The target is a protein from the Neisseriaceae that contains a lysozyme inhibitor LprI-like N-terminal domain. Its binding site is a largely helical surface where hydrophobic side chains lie among polar and charged ones.

Target sequence: MQKKIYFLLLFISVNSFAGPGISNDEQLQQLEARYNQTKLQMNRIYHRMQRGMPANEFQWFSTVQRKWIDYRNANCRYYGRSATGQIECLENMNVTRIKEMQEILRNYQ

The starting design is a three-helix minibinder of 71 residues: MSEVERLFVEFLEATGSDFANASAPNLREALEKMTKIYERLKKLDSPRAKRLAKEAERYIRRAKEAIEARE

Predicted starting complex, target first:
């Protein structure tokens, strides 16, 4: 029984057709899917923080996180000149924030 | 940027967090924003606008349920 996991990686070819010639609608769909994955990851770490932090400290973090979301939205509208650019910015900021949230949680483990 | 694209970004911005930890005032703010997005989407006839309108309606229903559970 070989590492047949290679076939799972191979069938990402449809999602990897980010070369020249994809439509704007297809590009937006791909970005939406990527953004939604980061949203799911952020929600998972947020709930882990709620379970792993003292309640009062998590309440402070929850307030910070809501302000951070407002900042993310404003920042991406400031720098993004197109819908694709703004969504890429949202995704990238989420990835960075997830790492920061993981670091915070490690202080309580 | 087209109106449907603008509303698409607004939709993604508004659905960026889970309801589980939101207070009722914060949920009311989110509900108001998504309701405005929904009303604008209903006026558009593109396939993307129709899909987003269905998603917005689901979000609105969940937000109302979450508010009622807290009040």
């Amino acid at each position: 029984m070989q590492k047949k996991i290679y076939f799972l990686l191979l069938f990402i070819s449809v999602n990897s057709f980010a070369g020249p010639g994809i439509s704007n609608d297809e590009q937006l769909q791909q970005l939406e899917a990527r953004y939604n994955q980061t949203k799911l990851q952020m929600n998972r770490i947020y709930h882990r923080m709620q379970r792993g932090m003292p309640a009062n400290e998590f309440q402070w973090f929850s307030t910070v996180q809501r302000k951070w979301i407002d900042y993310r939205n404003a920042n991406c509208r400031y720098y993004g000149r197109s819908a694709t650019g703004q969504i890429e910015c949202l995704e990238n900021m989420n990835v960075t924030r997830i790492k920061e949230m993981q670091e915070i949680l490690r202080n309580y483990q | 940027m087209s109106e449907v694209e603008r509303l698409f970004v607004e939709f993604l911005e508004a659905t960026g967090s889970d309801f589980a930890n939101a207070s009722a005032p914060n949920l009311r703010e989110a509900l108001e924003k998504m309701t405005k997005i929904y009303e604008r989407l209903k006026k558009l006839d593109s396939p993307r606008a129709k899909r987003l309108a269905k998603e917005a309606e689901r979000y609105i229903r969940r937000a109302k349920e979450a508010i009622e559970a807290r009040e």

All structures and binding effects described here are computed, not measured. Each variant carries replacements chosen by a script and is compared with the baseline, the best design up to that point. Replaced residues always belong to the binder.

## Variant 1: Asn26Glu/Arg48Tyr

Asn26, in helix 2, rests against target Arg66, while Arg48, in helix 3, pairs with target Asp25 and touches Leu28. Replacing both is predicted to weaken binding. Glu26 gains a salt bridge to Arg66, and Tyr48 leaves Asp25 to lie against target Leu28 and Gln29 and hydrogen-bond to Glu32. The ring may suit this polar edge poorly, but neither replacement is tested alone.

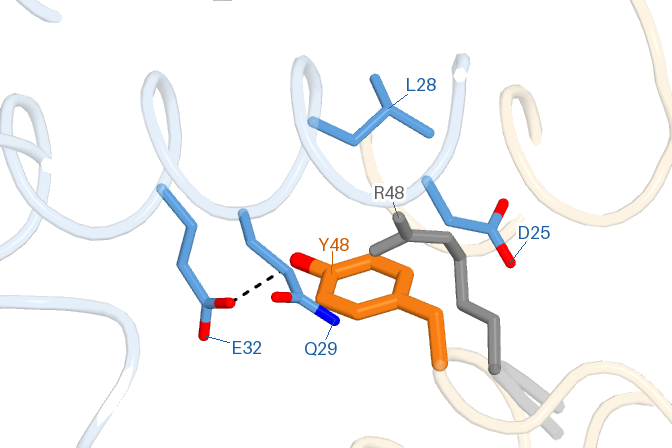
Arg48Tyr near target Asp25, Leu28, Gln29 and Glu32, with the old side chain gray, the new one orange and target residues blue. Here and below, any dashes link polar atoms that lie close in one sampled model; the text follows the consensus of the predictions, so the two can differ.

## Variant 2: Leu12Asp/Glu13Arg/Arg48Gln/Glu55Ala

In helix 1, Leu12 contacts target Glu32, Tyr35 and Ile87, and Glu13 touches target Asn73 and pairs with Arg77. In helix 3, Arg48 pairs with target Asp25, and Glu55 lies near target Glu32. Predicted binding is greatly reduced. The binder shifts, with Asp12 bridging to target Lys39 and Arg72, and Arg13 to target Asp70. These salt bridges probably cannot repay the lost hydrophobic contact and original charge pairs.

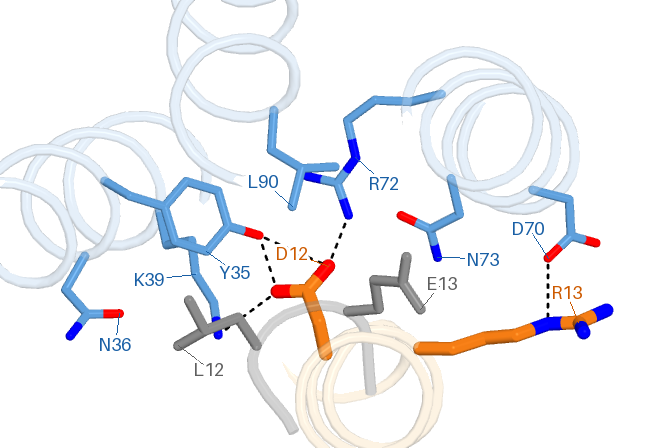
Leu12Asp/Glu13Arg with target Tyr35, Lys39, Asp70 and Arg72.

## Variant 3: Ser17Gln

Ser17, in the loop after helix 1, only grazes target Asn43. Glutamine here is predicted to strengthen binding, and this variant becomes the baseline. Gln17 lies against target Ile69, although binder Asn21 loses contact with target Tyr46. The longer side chain probably covers hydrophobic surface that serine cannot reach.

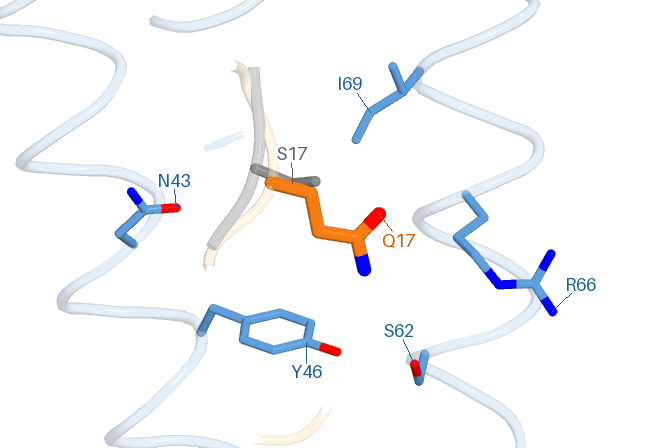
Ser17Gln with target Asn43, Tyr46, Arg66 and Ile69.

## Variant 4: Leu12Trp/Glu13Tyr

Aromatic residues replace Leu12, which sits against target Tyr35 and Ile87, and Glu13, the partner of target Arg77. The variant is predicted to bind much worse. Both rings make broad contact, Trp12 reaching target Asn36 and Tyr13 reaching target Gln86 and Leu90. However, the Glu13 salt bridge disappears, and binder Phe8, Asp18 and Asn26 each lose an interaction, suggesting that the bulk disturbs the fit elsewhere.

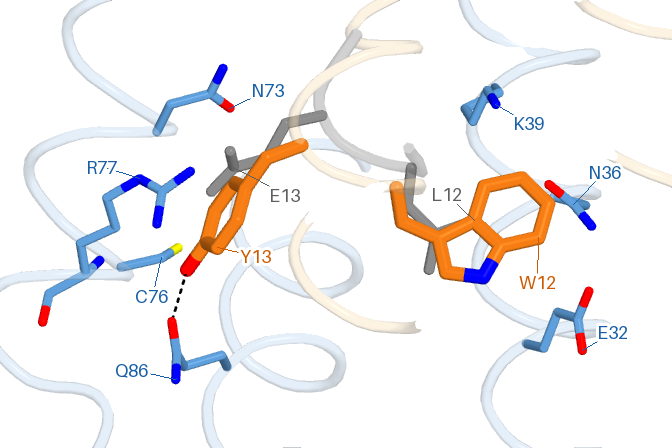
Leu12Trp/Glu13Tyr with target Glu32, Asn36, Asn73, Arg77 and Gln86.

## Variant 5: Glu55Lys

Glu55 holds a negative charge close to that of target Glu32. With lysine in its place, predicted binding is essentially unchanged, and the baseline stands. Lys55 forms a salt bridge with Glu32 and binder Arg51 gains one with target Asp25, while binder Arg48 leaves target Leu28. Exposed charge pairs may gain little because water already solvates both partners.

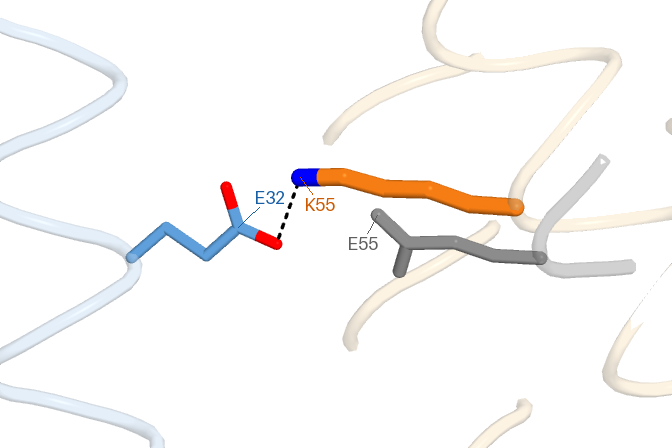
Glu55Lys beside target Glu32.

## Variant 6: Phe8Gln/Glu13Leu/Ala20Gln/Glu55Asp

Phe8, in helix 1, nestles among target Leu28, Glu32 and Ile87. Glu13 pairs with target Arg77, loop residue Ala20 brushes target His47, and Glu55 faces Glu32. Together the replacements are predicted to weaken binding. Gln8 makes only a hydrogen bond to Glu32, Leu13 reaches target Leu90 but cannot form a salt bridge, and Asp55 preserves the repulsion. Losing the aromatic packing and the charge pair plausibly contributes.

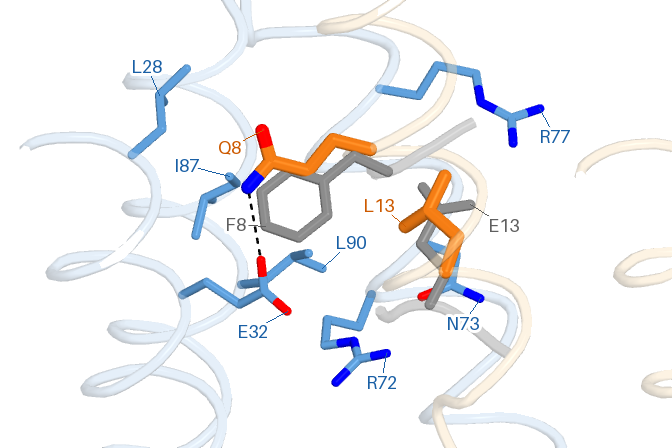
Phe8Gln/Glu13Leu with target Leu28, Glu32, Arg77, Ile87 and Leu90.

## Variant 7: Phe8Trp/Leu12Val

Phe8 and Leu12 lie a helical turn apart and share target Ile87. Enlarging the first and shortening the second is predicted to weaken binding greatly. Trp8 keeps the partners of phenylalanine, but Val12 touches only target Tyr35, losing Ile87 and the backbone hydrogen bond to Tyr35. Hydrophobicity alone appears insufficient, and shape probably matters at one or both positions.

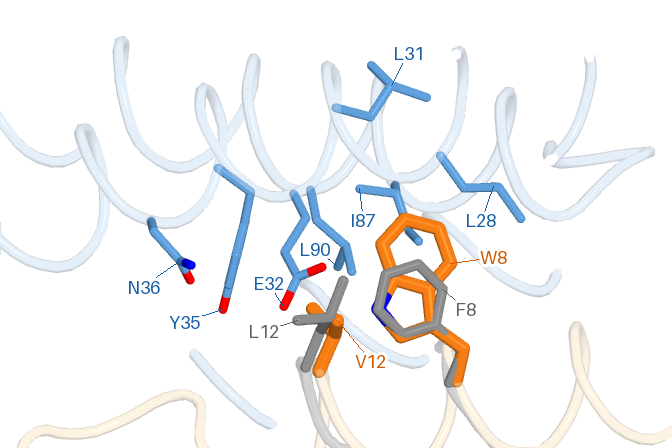
Phe8Trp/Leu12Val with target Leu28, Glu32, Tyr35 and Ile87.

## Variant 8: Glu5Gln/Phe8Leu/Val9Arg/Asp18Leu

In helix 1, Glu5 hydrogen-bonds to target Asn24, while Phe8 and Val9 together cover target Leu28, Ala83 and Ile87. Loop residue Asp18 contacts target Asn43 and His47. This variant is predicted to bind far worse. No reliable arrangement of the complex emerges, so its contacts are unknown. A long, charged arginine in valine's hydrophobic seat is one possible cause.

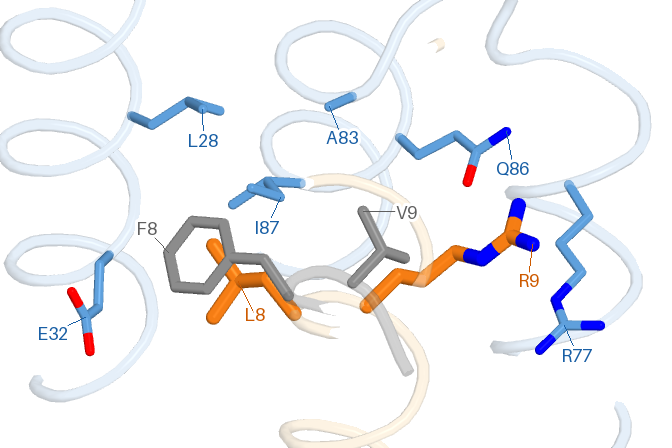
Phe8Leu/Val9Arg laid onto the baseline pose, with target Leu28, Ala83, Gln86 and Ile87.

## Variant 9: Glu13Ser/Arg51Asp

Glu13 forms a salt bridge with target Arg77, and Arg51, in helix 3, forms one with target Glu32. Predicted binding is sharply reduced when both are replaced. The binder shifts, Ser13 makes only a backbone hydrogen bond to target Asn73, and Asp51 finds no stable partner. Binder Arg48 also loses its bridge to target Asp25, suggesting that complementary charges help align the helices.

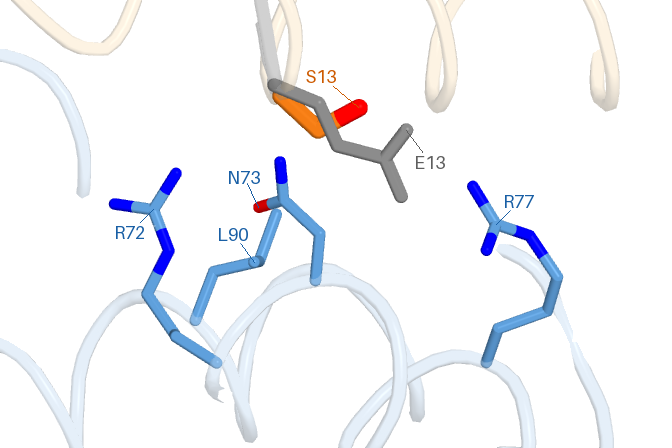
Glu13Ser with target Arg72, Asn73, Arg77 and Leu90.

## Variant 10: Val9Thr/Glu10Leu/Arg51Gly/Glu55Tyr

Val9 contacts target Ala83 and Ile87, its neighbor Glu10 skims target Arg77, and Arg51 and Glu55 face target Glu32. The combination is predicted to weaken binding severely, and the binder cannot be placed with confidence. Threonine brings a hydroxyl to a hydrophobic contact, and glycine removes a charge and may destabilize helix 3, but these explanations remain conjecture.

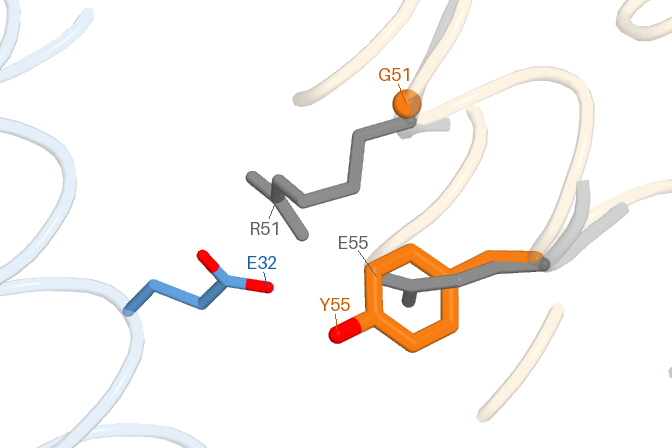
Arg51Gly/Glu55Tyr laid onto the baseline pose, beside target Glu32.

## Variant 11: Asp18Asn

Asp18 touches target Asn43 and hydrogen-bonds to His47. With the similarly sized but neutral asparagine, the design is predicted to bind worse. The binder adopts a different pose, in which Asn18 has no lasting target contact. The carboxylate may help hold the loop in a shape that fits the site.

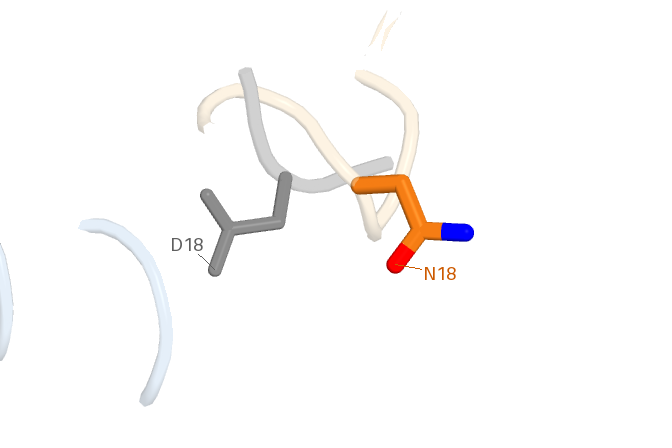
Asp18Asn with the baseline binder laid onto the new pose, and no target residue close enough to draw.

## Variant 12: Ala56Leu

Ala56, in helix 3, makes no consistent contact with the target. Leucine here leaves predicted binding greatly reduced, and no dependable pose is found. Interface contacts do not explain this, although the larger side chain might disrupt packing between the binder's own helices.

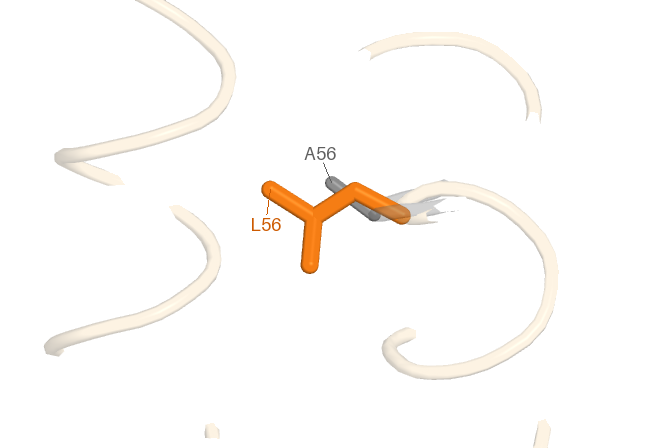
Ala56Leu laid onto the baseline pose, with no target residue close enough to draw.

## Variant 13: Glu13Ile

Glu13, which lies against target Asn73 and pairs with Arg77, is now replaced alone. Predicted binding is reduced. Ile13 touches target Asn73 and Leu90, and binder Glu10 takes up a salt bridge with Arg77, while binder Leu12 loses its backbone hydrogen bond to target Tyr35. Neither the added packing nor the substitute bridge appears to make up for an acid at position 13.

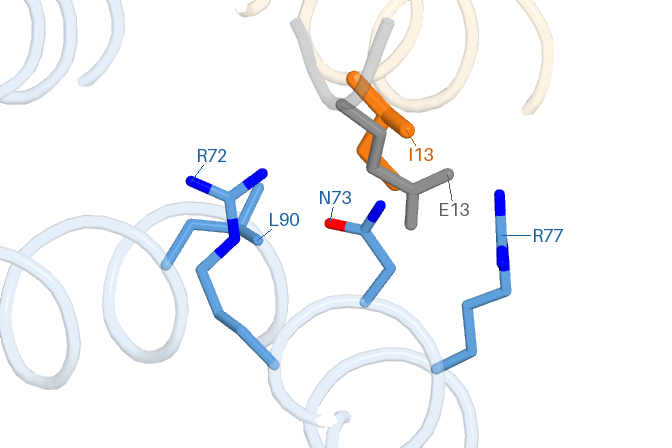
Glu13Ile with target Arg72, Asn73, Arg77 and Leu90.

## Variant 14: Gly16Ala/Arg48Leu

Loop residue Gly16 lightly touches target Tyr35, Lys39 and Asn43, while Arg48 engages target Asp25 and Leu28. Predicted binding is improved, and both replacements enter the baseline. Ala16 settles against target Ile69, whereas Leu48 gives up the bonds to Asp25 and only grazes Leu28. The added methyl group may supply packing and stiffen the loop, though its contribution cannot be separated from that of Leu48.

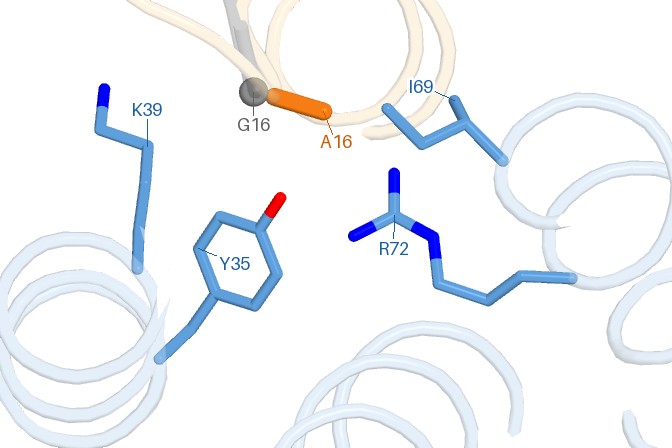
Gly16Ala with target Tyr35, Lys39, Ile69 and Arg72.

## Variant 15: Ser2Thr/Ala22Leu/Glu55Lys/Arg70Lys

Loop residues Ser2 and Ala22, and Arg70 in helix 3, have no stable target partners, while Glu55 still faces target Glu32. The variant is predicted to bind better and becomes the baseline. Lys55 pairs with Glu32, and Leu22 brushes target Arg66. In the binder's loop, Gln17 and the Asp18 backbone gain hydrogen bonds to target Arg66 and Asn43, respectively, as those to target His47 and Gln50 disappear. Since Glu55Lys alone makes little difference on an earlier baseline, the gain may involve the loop or the combination.

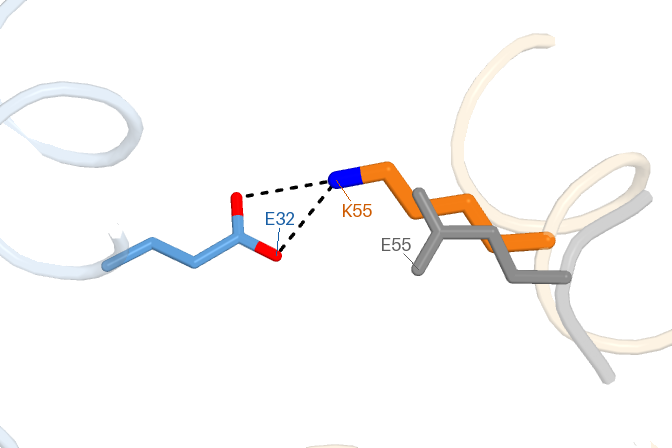
Glu55Lys with target Glu32.

## Variant 16: Gln17Phe

Gln17 hydrogen-bonds to target Arg66 and rests on Ile69. Phenylalanine leaves predicted binding about the same, so glutamine stays. The ring spreads across target Tyr46, Gln65, Arg66 and Ile69, and this wider packing may roughly balance the lost hydrogen bond.

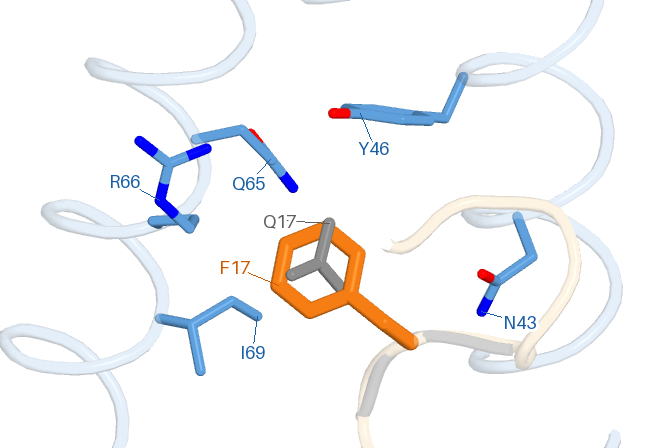
Gln17Phe with target Tyr46, Gln65, Arg66 and Ile69.

## Variant 17: Met1Leu/Glu10Asp/Leu12Lys/Asn26Gln

Met1, at the N-terminus, touches target Ala83, and Glu10 skims target Arg77. Leu12 contacts target Tyr35 and Ile87, and Asn26 meets target Arg66. The replacements are predicted to weaken binding greatly. Lys12 keeps leucine's partners and pairs with target Glu32, Asp10 pairs with Arg77, and binder Gln17 loses its hydrogen bond to Arg66. Partly burying a charge at position 12 may cost more than the new bridges return.

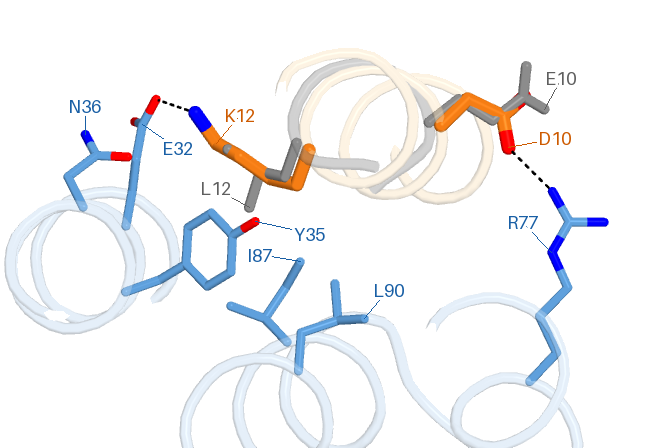
Glu10Asp/Leu12Lys with target Glu32, Tyr35, Arg77 and Ile87.

## Variant 18: Met1Ala/Thr15Ala

Met1 lies against target Ala83, and Thr15, at the end of helix 1, hydrogen-bonds through its backbone to target Lys39. With both trimmed to alanine, the design is predicted to bind much worse, and its placement is uncertain. Alanine could keep a backbone bond, so lost methionine packing or a structural role for threonine may be responsible.

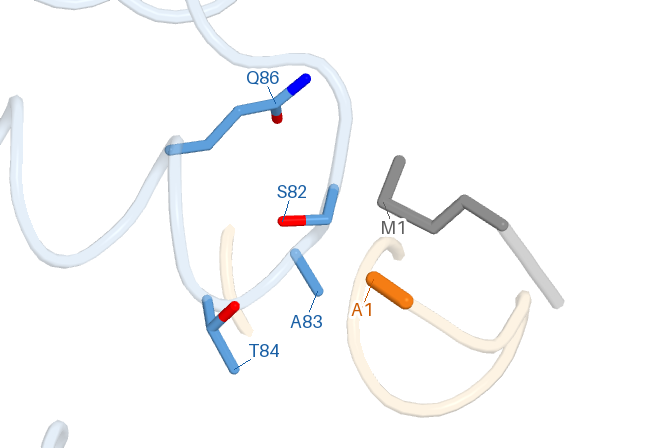
Met1Ala laid onto the baseline pose, with target Ser82, Ala83, Thr84 and Gln86.

## Variant 19: Glu5Ile

Glu5 hydrogen-bonds to target Asn24 and leans on Ala83. Predicted binding is greatly reduced by isoleucine. Ile5 cannot form the hydrogen bond and scarcely reaches Ala83, and binder Val9 loses contact with target Gln86. Both the reach and the polar tip of glutamate probably matter.

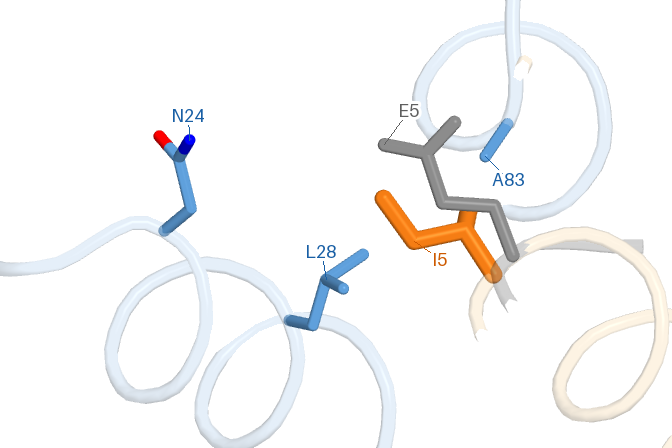
Glu5Ile with target Asn24, Leu28 and Ala83.

## What the predictions favor

The best design is variant 15, which carries Ser2Thr/Gly16Ala/Ser17Gln/Ala22Leu/Arg48Leu/Glu55Lys/Arg70Lys. It is predicted to bind far better than the starting design, with a confidently modelled interface.

Final sequence: MTEVERLFVEFLEATAQDFANLSAPNLREALEKMTKIYERLKKLDSPLAKRLAKKAERYIRRAKEAIEAKE

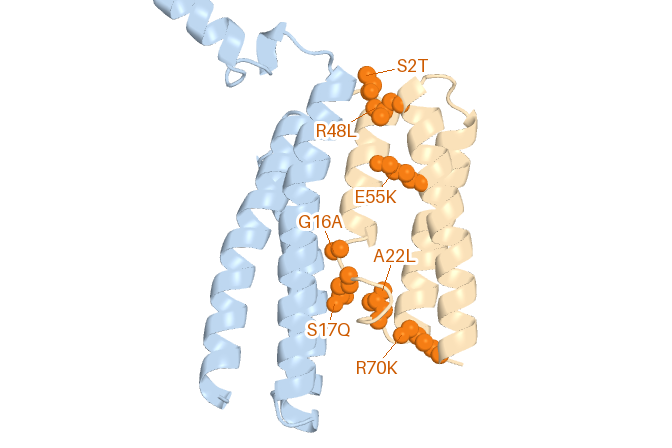
The final complex, with the target pale blue, the binder pale orange and side chains that differ from the start as orange spheres.

The predictions favor preserving the contact face of helix 1. Binder Phe8, Val9 and Leu12 supply closely fitted hydrophobic side chains around target Ile87, flanked by Glu5, which hydrogen-bonds to target Asn24, and Glu13, which pairs with target Arg77. Single replacements support both glutamates, whereas the evidence for the hydrophobic residues, and for Met1 and Thr15, comes from combinations.

In the binder's loop, the favored arrangement places a small Ala16 and a longer residue at 17, glutamine or phenylalanine, against target Ile69, and retains Asp18 beside target Asn43. On helix 3, binder Arg51 and Lys55 complement target Asp25 and Glu32, although the lysine alone brings no clear gain. Position 48 need not be charged, and position 56 is best kept small.

The predictions disfavor designs that put charge into the hydrophobic center, resize its side chains or strip away the flanking glutamates, even when new salt bridges or broader contacts appear in exchange.